The starting design is a nanobody modelled against the N-terminal domain-containing PadR transcription regulator from Eubacteriales. It sits across two helical stretches of the target and an adjoining loop, using all three CDRs.

Target sequence: MTLPLSAPMLDLLVLSVIAEEDAYGYQIGRIIKRASATMKDSALYPILKRLQENHFVETYDRQFQGRNRKYYTITDAGRQYLAELTEEWERYRTVVDDIVKGGNLS

Starting nanobody: EVQLVESGGGLVQPGGSLRLSCAASGFTFSVYWMSWVRQAPGKGLEWVATISPSGRTTDYVDSVKGRFTISRDNAKKSLYLQMNSLRAEDTAVYYCAAIAGTFGGTTGEILYRGQGTLVTVSS

Here is the predicted structure of the unmutated complex.
């Protein structure tokens, strides 16, 4: 049994990977699967497409190891969205820890 | 309001060490690439060091490699530069900067910059 990840949490993870360094889909998928072992490539590319359509990421072509690959880079709008997700994650994490550890008596 | 406040500059002899600090507020520090840039008297801005949002990736201008170390503490919203084996040519005003996009772009556009802290390396 694994805890499922919500769509905003997947956005957080994907954008965090891209904000660290421009990346192509395979690289992003490898990192995300560490947090969501059931994540399939068929689920990742719709997320990337939606982020691109909302102007949170852009793409460009780059040759790597003799192959042309589509790279994703984060935009200023994407970084602002990532900042919001990051702050929401911190609040969420604190509340969950309080409840699980019995700290909600205050 | 976005603020970046540098500190730790001063007068030091050649071969000496200084540690610069930068306190950030008014923005989500942890999601930005951060850099130290410097301006020697009468010269333009020179990029010195950069660090990724997580702190895992760093890079330096060749002239400071092996002598300077950039680091960050996202919990304290702080950026640091440890400067060892200082030389006269390191004399400059040092600025803390938040960078647009990711490092690896050719522009290195500065979104936010502090007021700077003066480092003087002299006998």
């Amino acid at each position: 049994m694994t805890l499922p990840l919500s769509a905003p949490m997947l956005d957080l993870l994907v954008l965090s990977v891209i904000a660290e360094e421009d990346a192509y889909g395979y690289q992003i998928g490898r990192i995300i699967k560490r947090a969501s072992a059931t994540m399939k490539d068929s689920a990742l590319y719709p997320i990337l497409k939606r982020l691109q359509e909302n102007h949170f990421v852009e793409t460009y072509d780059r040759q790597f190891q003799g192959r042309n690959r589509k790279y994703y880079t984060i935009t200023d709008a994407g970084r602002q969205y990532l900042a919001e997700l990051t702050e929401e994650w911190e609040r969420y994490r604190t509340v969950v820890d309080d409840i699980v550890k019995g700290g909600n008596l205050s | 309001e976005v603020q970046l406040v540098e500190s730790g500059g001063g007068l030091v002899q050649p071969g000496g060490s200084l540690r610069l600090s930068c306190a950030a507020s008014g923005f989500t520090f942890s999601v930005y690439w951060m850099s130290w840039v410097r301006q020697a008297p009468g010269k333009g801005l020179e990029w010195v060091a950069t660090i990724s949002p997580s702190g895992r990736t760093t890079d330096y201008v060749d002239s400071v490699k092996g002598r300077f170390t950039i680091s960050r503490d996202n919990a304290k919203k702080s950026l640091y530069l440890q400067m060892n084996s200082l030389r006269a040519e390191d004399t400059a005003v040092y600025y803390c900067a938040a960078i647009a996009g990711t490092f690896g772009g050719t522009t290195g556009e500065i979104l936010y910059r502090g007021q700077g802290t003066l480092v003087t390396v002299s006998s």

All structures and binding outcomes here come from computation, not experiment. Numbering is sequential along each chain and follows no antibody scheme.

In CDR1, Thr28, Val31 and Tyr32 lie along the target helix that carries Arg79 and Glu87. Binder Trp33 joins Ser52, Pro53 and Ser54 of CDR2 around target Glu20. From CDR3, Gly101 reaches target Arg79, and Thr102 reaches Ala19 and Asp22.

The first mutant, R56K, changes a CDR2 arginine that only grazes target Glu20. Predicted binding is sharply reduced, and no reliable pose emerges. So light a contact does not explain the loss.

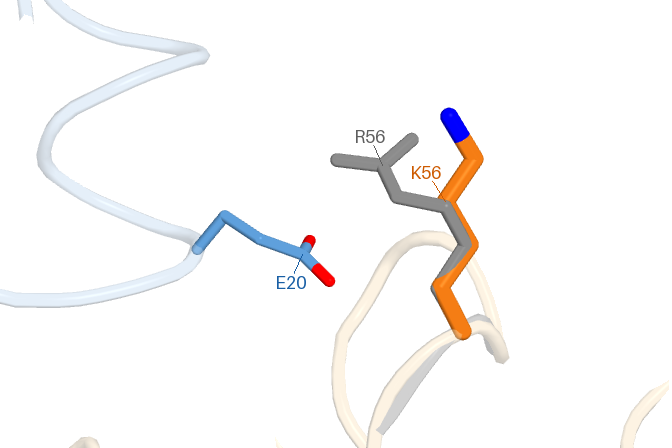
R56K overlaid on the baseline pose near target Glu20, with the old side chain gray, the new one orange and the target blue. Only one of the repeated predictions is pictured each time, with dashes for its possible hydrogen bonds; the text follows the consensus of the predictions, so the two can differ.

S52D replaces a CDR2 serine that hydrogen-bonds to target Glu20. The mutation is predicted to impair binding severely, leaving the nanobody's placement uncertain. Aspartate probably removes a hydrogen-bond donor while setting one negative charge against another.

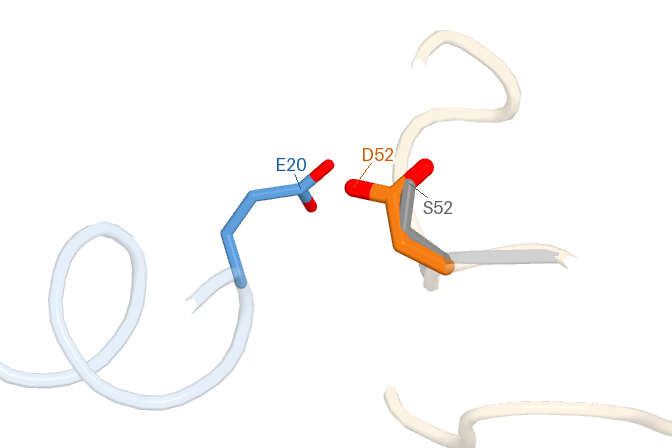
S52D overlaid on the baseline pose, beside target Glu20.

In CDR1, T28L alters a threonine that rests against target Ala83 and hydrogen-bonds to Glu87. Predicted binding is greatly reduced, with no dependable pose. Leucine offers nonpolar surface but no hydroxyl, which suggests that the bond to Glu87 matters.

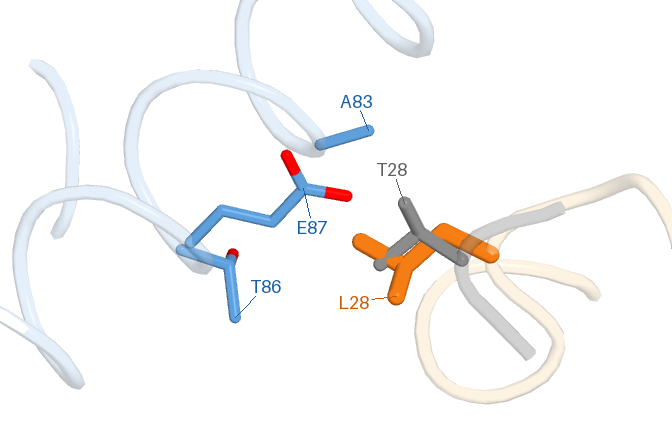
T28L with target Ala83, Thr86 and Glu87.

S54N changes a CDR2 serine that hydrogen-bonds to target Glu20 through both backbone and side chain. The result is a large reduction in predicted binding and no convincing complex. Asparagine can also donate a hydrogen bond, but its longer side chain may not suit this close arrangement.

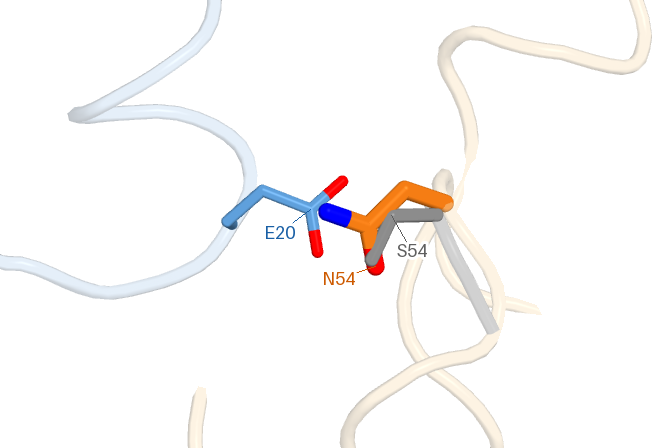
S54N beside target Glu20.

The next mutant combines S54T, at that same serine, with G101Q, at a CDR3 glycine whose backbone hydrogen-bonds to target Arg79. Together they are predicted to impair binding strongly, and the pose is unresolved. Added bulk at either site could be responsible.

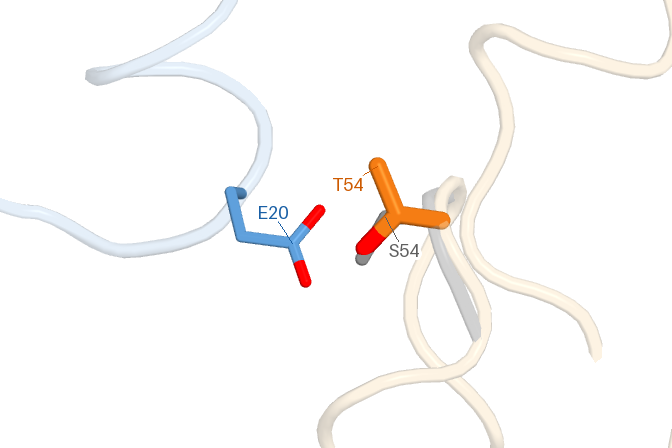
S54T overlaid on the baseline pose, next to target Glu20.

P53T replaces the CDR2 proline that lies against target Glu20. Predicted binding is improved, and this mutant becomes the baseline. Thr53 contacts target Ala19 and hydrogen-bonds to Glu20 through backbone and side chain. Unlike proline, threonine has a backbone NH and a hydroxyl, and these extra donors near the carboxylate likely explain the gain.

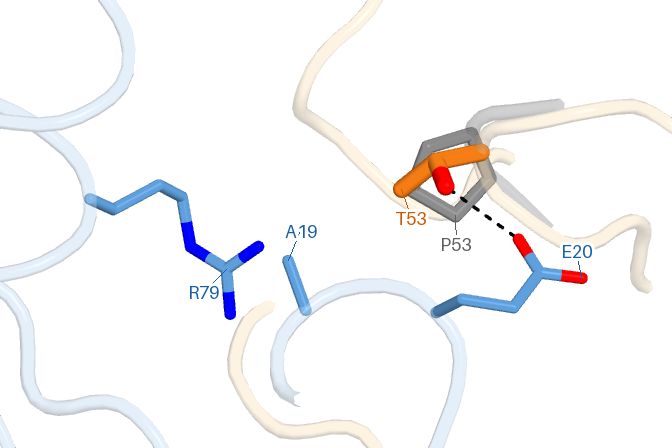
P53T with target Ala19, Glu20 and Arg79.

T53Y changes that new partner of target Glu20, alongside T102R at a CDR3 threonine that touches target Ala19 and hydrogen-bonds to Asp22. Predicted binding is heavily reduced, and no trustworthy pose remains. Both replacements are much larger and may crowd the surface near Ala19, though their effects cannot be separated.

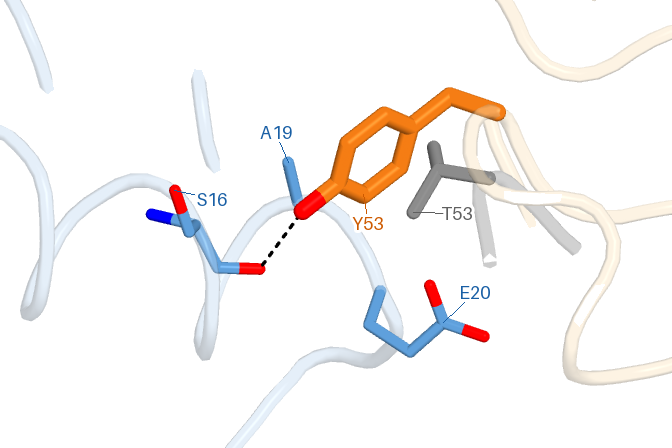
T53Y with target Ser16, Ala19 and Glu20.

T28I and T53D come as a pair. In the baseline, Thr28 touches target Ala83 and Thr86 and bonds to Glu87, while Thr53 bonds to Glu20. The pair is predicted to impair binding severely, and the nanobody finds no settled position. Isoleucine lacks the hydroxyl and aspartate may repel Glu20, so either could account for the loss.

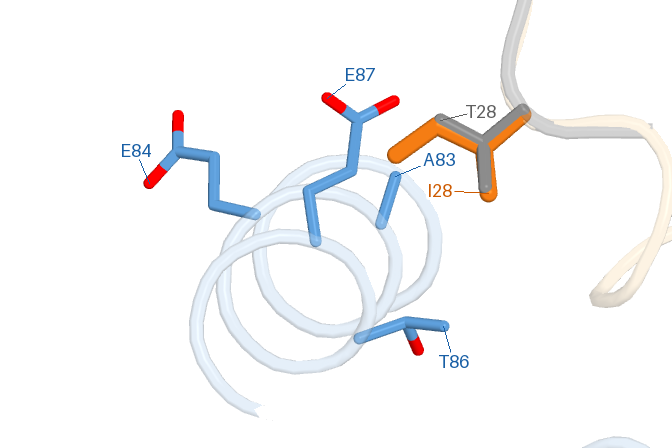
T28I overlaid on the baseline pose, with target Ala83, Glu84, Thr86 and Glu87.

In CDR3, T102S and F103R alter the threonine that meets target Ala19 and Asp22 and a phenylalanine that leans on target Tyr60. This mutant is predicted to improve binding, and both mutations join P53T in the baseline. Ser102 keeps the hydrogen bond to Asp22 but gives up the Ala19 contact, and Arg103 has no consistent partner. The contacts do not explain the gain, and neither mutation can be credited alone.

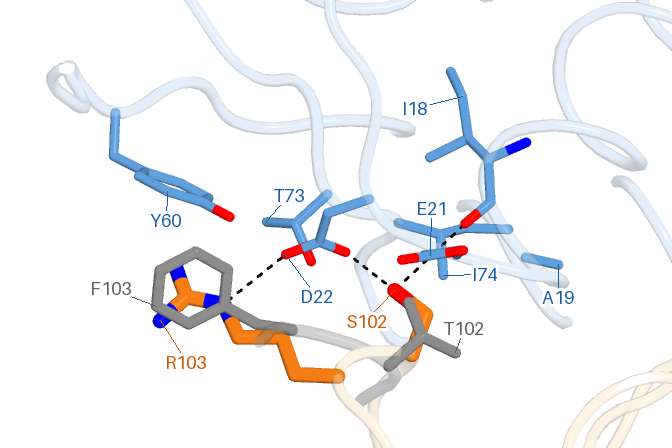
T102S and F103R with nearby target residues, including Ala19, Asp22, Tyr60 and Thr73.

Y32D replaces the CDR1 tyrosine lying against target Arg79. Predicted binding is greatly reduced, with no clear docking position. Although aspartate could in principle pair with arginine, the broad face of the ring seems more useful here than a short, oppositely charged side chain.

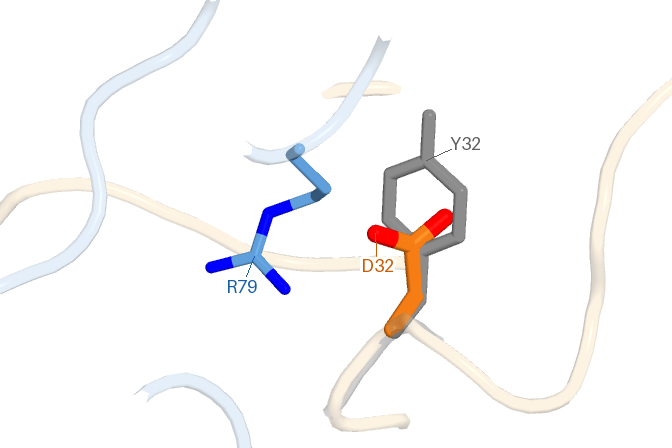
Y32D overlaid on the baseline pose, beside target Arg79.

G101E adds a side chain to the CDR3 glycine whose backbone bonds to target Arg79. A large reduction in predicted binding follows. Glu101 finds no lasting contact, the nanobody shifts, and binder Val31 loses its own backbone hydrogen bond to Arg79. A negative charge may be unwelcome near target Glu20 and Asp22.

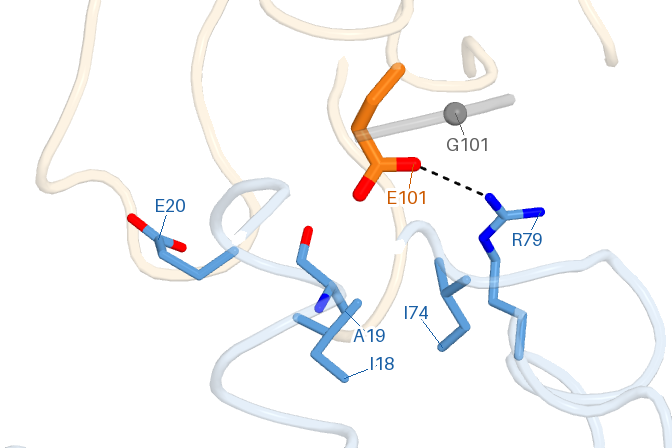
G101E with target Ile18, Ala19, Glu20, Ile74 and Arg79.

W33A trims the CDR1 tryptophan that packs against target Glu20 and hydrogen-bonds to the backbone of Ala19 and Glu20. Predicted binding is reduced. Ala33 only brushes target Arg79, and the pose moves, with binder Gly104 gaining a backbone hydrogen bond to target Asp22. That bond apparently does not make up for the missing indole.

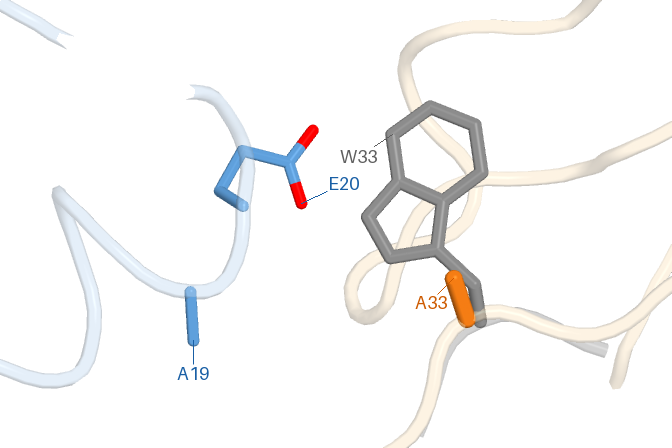
W33A with target Ala19 and Glu20.

W33N puts a polar amide in place of the same tryptophan. It is predicted to impair binding. Asn33 makes only glancing contact with target Ala19, Glu20 and Arg79. Taken with the alanine mutant, this suggests that the position needs the reach and surface of the large ring.

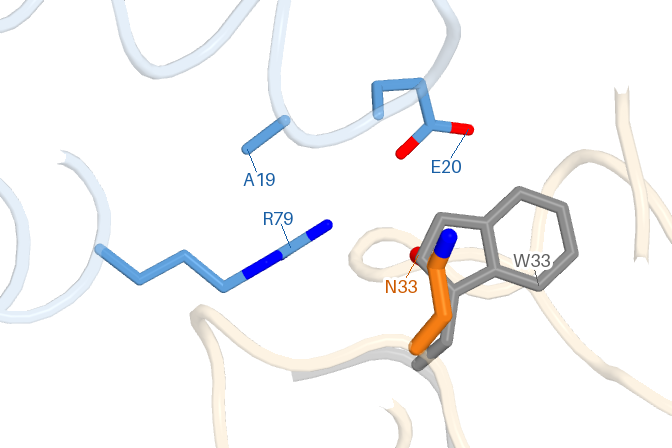
W33N with target Ala19, Glu20 and Arg79.

G101K returns to the CDR3 glycine and its backbone bond to target Arg79. Predicted binding is improved, and the mutation is carried into the baseline. Lys101 forms a salt bridge with target Asp22. Binder Arg103 gains one with target Glu58, and the backbone of binder Gly104 hydrogen-bonds to Asp22 and Tyr60, although Val31 loses its backbone bond to Arg79. The contrast with glutamate, and less directly with the glutamine double mutant, suggests that positive charge helps seat CDR3 on this acidic patch.

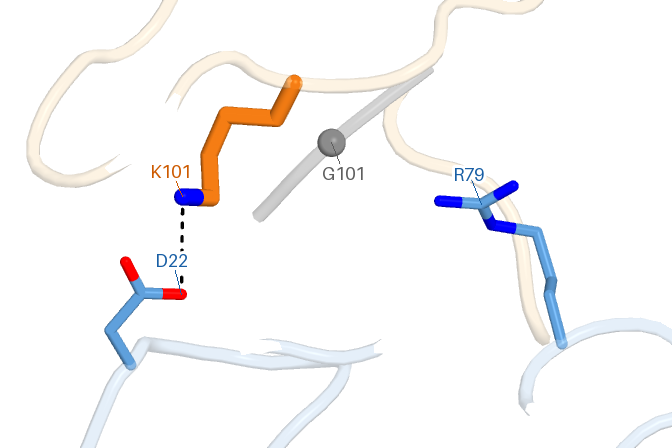
G101K with target Asp22 and Arg79.

T28D changes the CDR1 threonine, which now nestles against target Ala83, Thr86 and Glu87 and still hydrogen-bonds to Glu87. Predicted binding is sharply reduced, and the pose becomes unreliable. Repulsion from Glu87 is plausible, and aspartate, like leucine and isoleucine, lacks the donor hydroxyl.

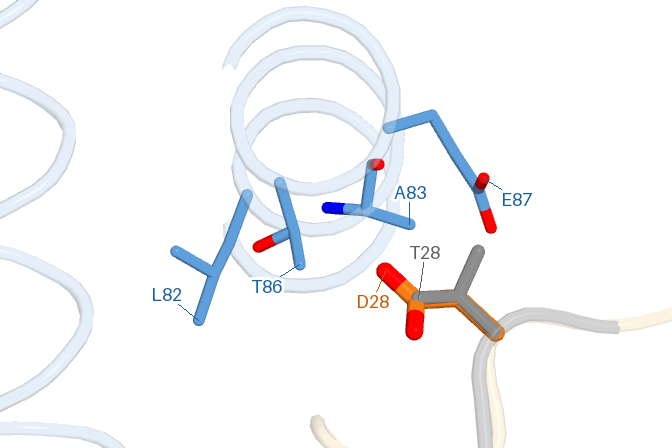
T28D overlaid on the baseline pose, with target Leu82, Ala83, Thr86 and Glu87.

V31F enlarges a CDR1 valine that sits against target Leu82, Ala83 and Thr86. The mutation is predicted to impair binding strongly, and no well-defined complex results. The ring is probably too large for the space against the helix.

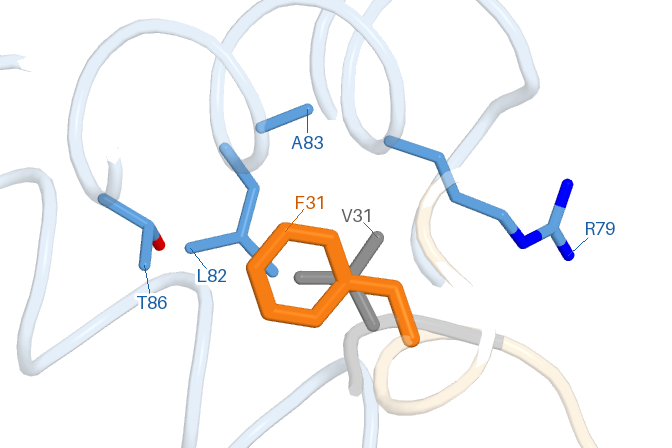
V31F with target Arg79, Leu82, Ala83 and Thr86.

The best design of the series carries P53T, G101K, T102S and F103R. Its predicted binding is greatly improved over the start, and its interface is modelled with confidence.

Final nanobody: EVQLVESGGGLVQPGGSLRLSCAASGFTFSVYWMSWVRQAPGKGLEWVATISTSGRTTDYVDSVKGRFTISRDNAKKSLYLQMNSLRAEDTAVYYCAAIAKSRGGTTGEILYRGQGTLVTVSS

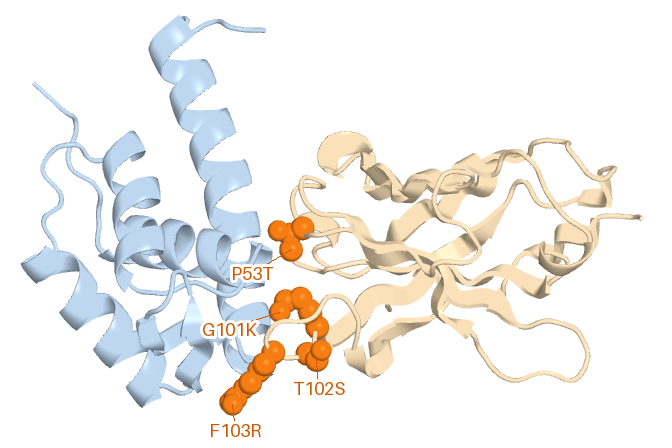
The whole final complex, with the target pale blue, the binder pale orange and the side chains that differ from the start as orange spheres.

Against this target, the predictions favor a binder that surrounds target Glu20 with small hydrogen-bond donors: Ser52, Thr53 and Ser54, with the large ring of Trp33 alongside. On the helix from target Arg79 to Glu87, they favor a threonine hydroxyl at binder position 28, a compact nonpolar side chain at 31 and an aromatic ring at 32. In CDR3 they favor positive charge, with Lys101 paired to target Asp22, and Arg103 paired to target Glu58 while lying on Tyr60 and Thr73. The backbone of binder Gly104 adds hydrogen bonds there. Ser102 is supported only together with Arg103, and Arg56 is preferred to lysine for reasons the contacts do not show.

The predictions argue against acidic side chains at binder positions 28, 32, 52 and 101, and possibly 53. They also disfavor extra bulk at 31 or 54, loss of the hydroxyl at 28, and a small residue in place of Trp33.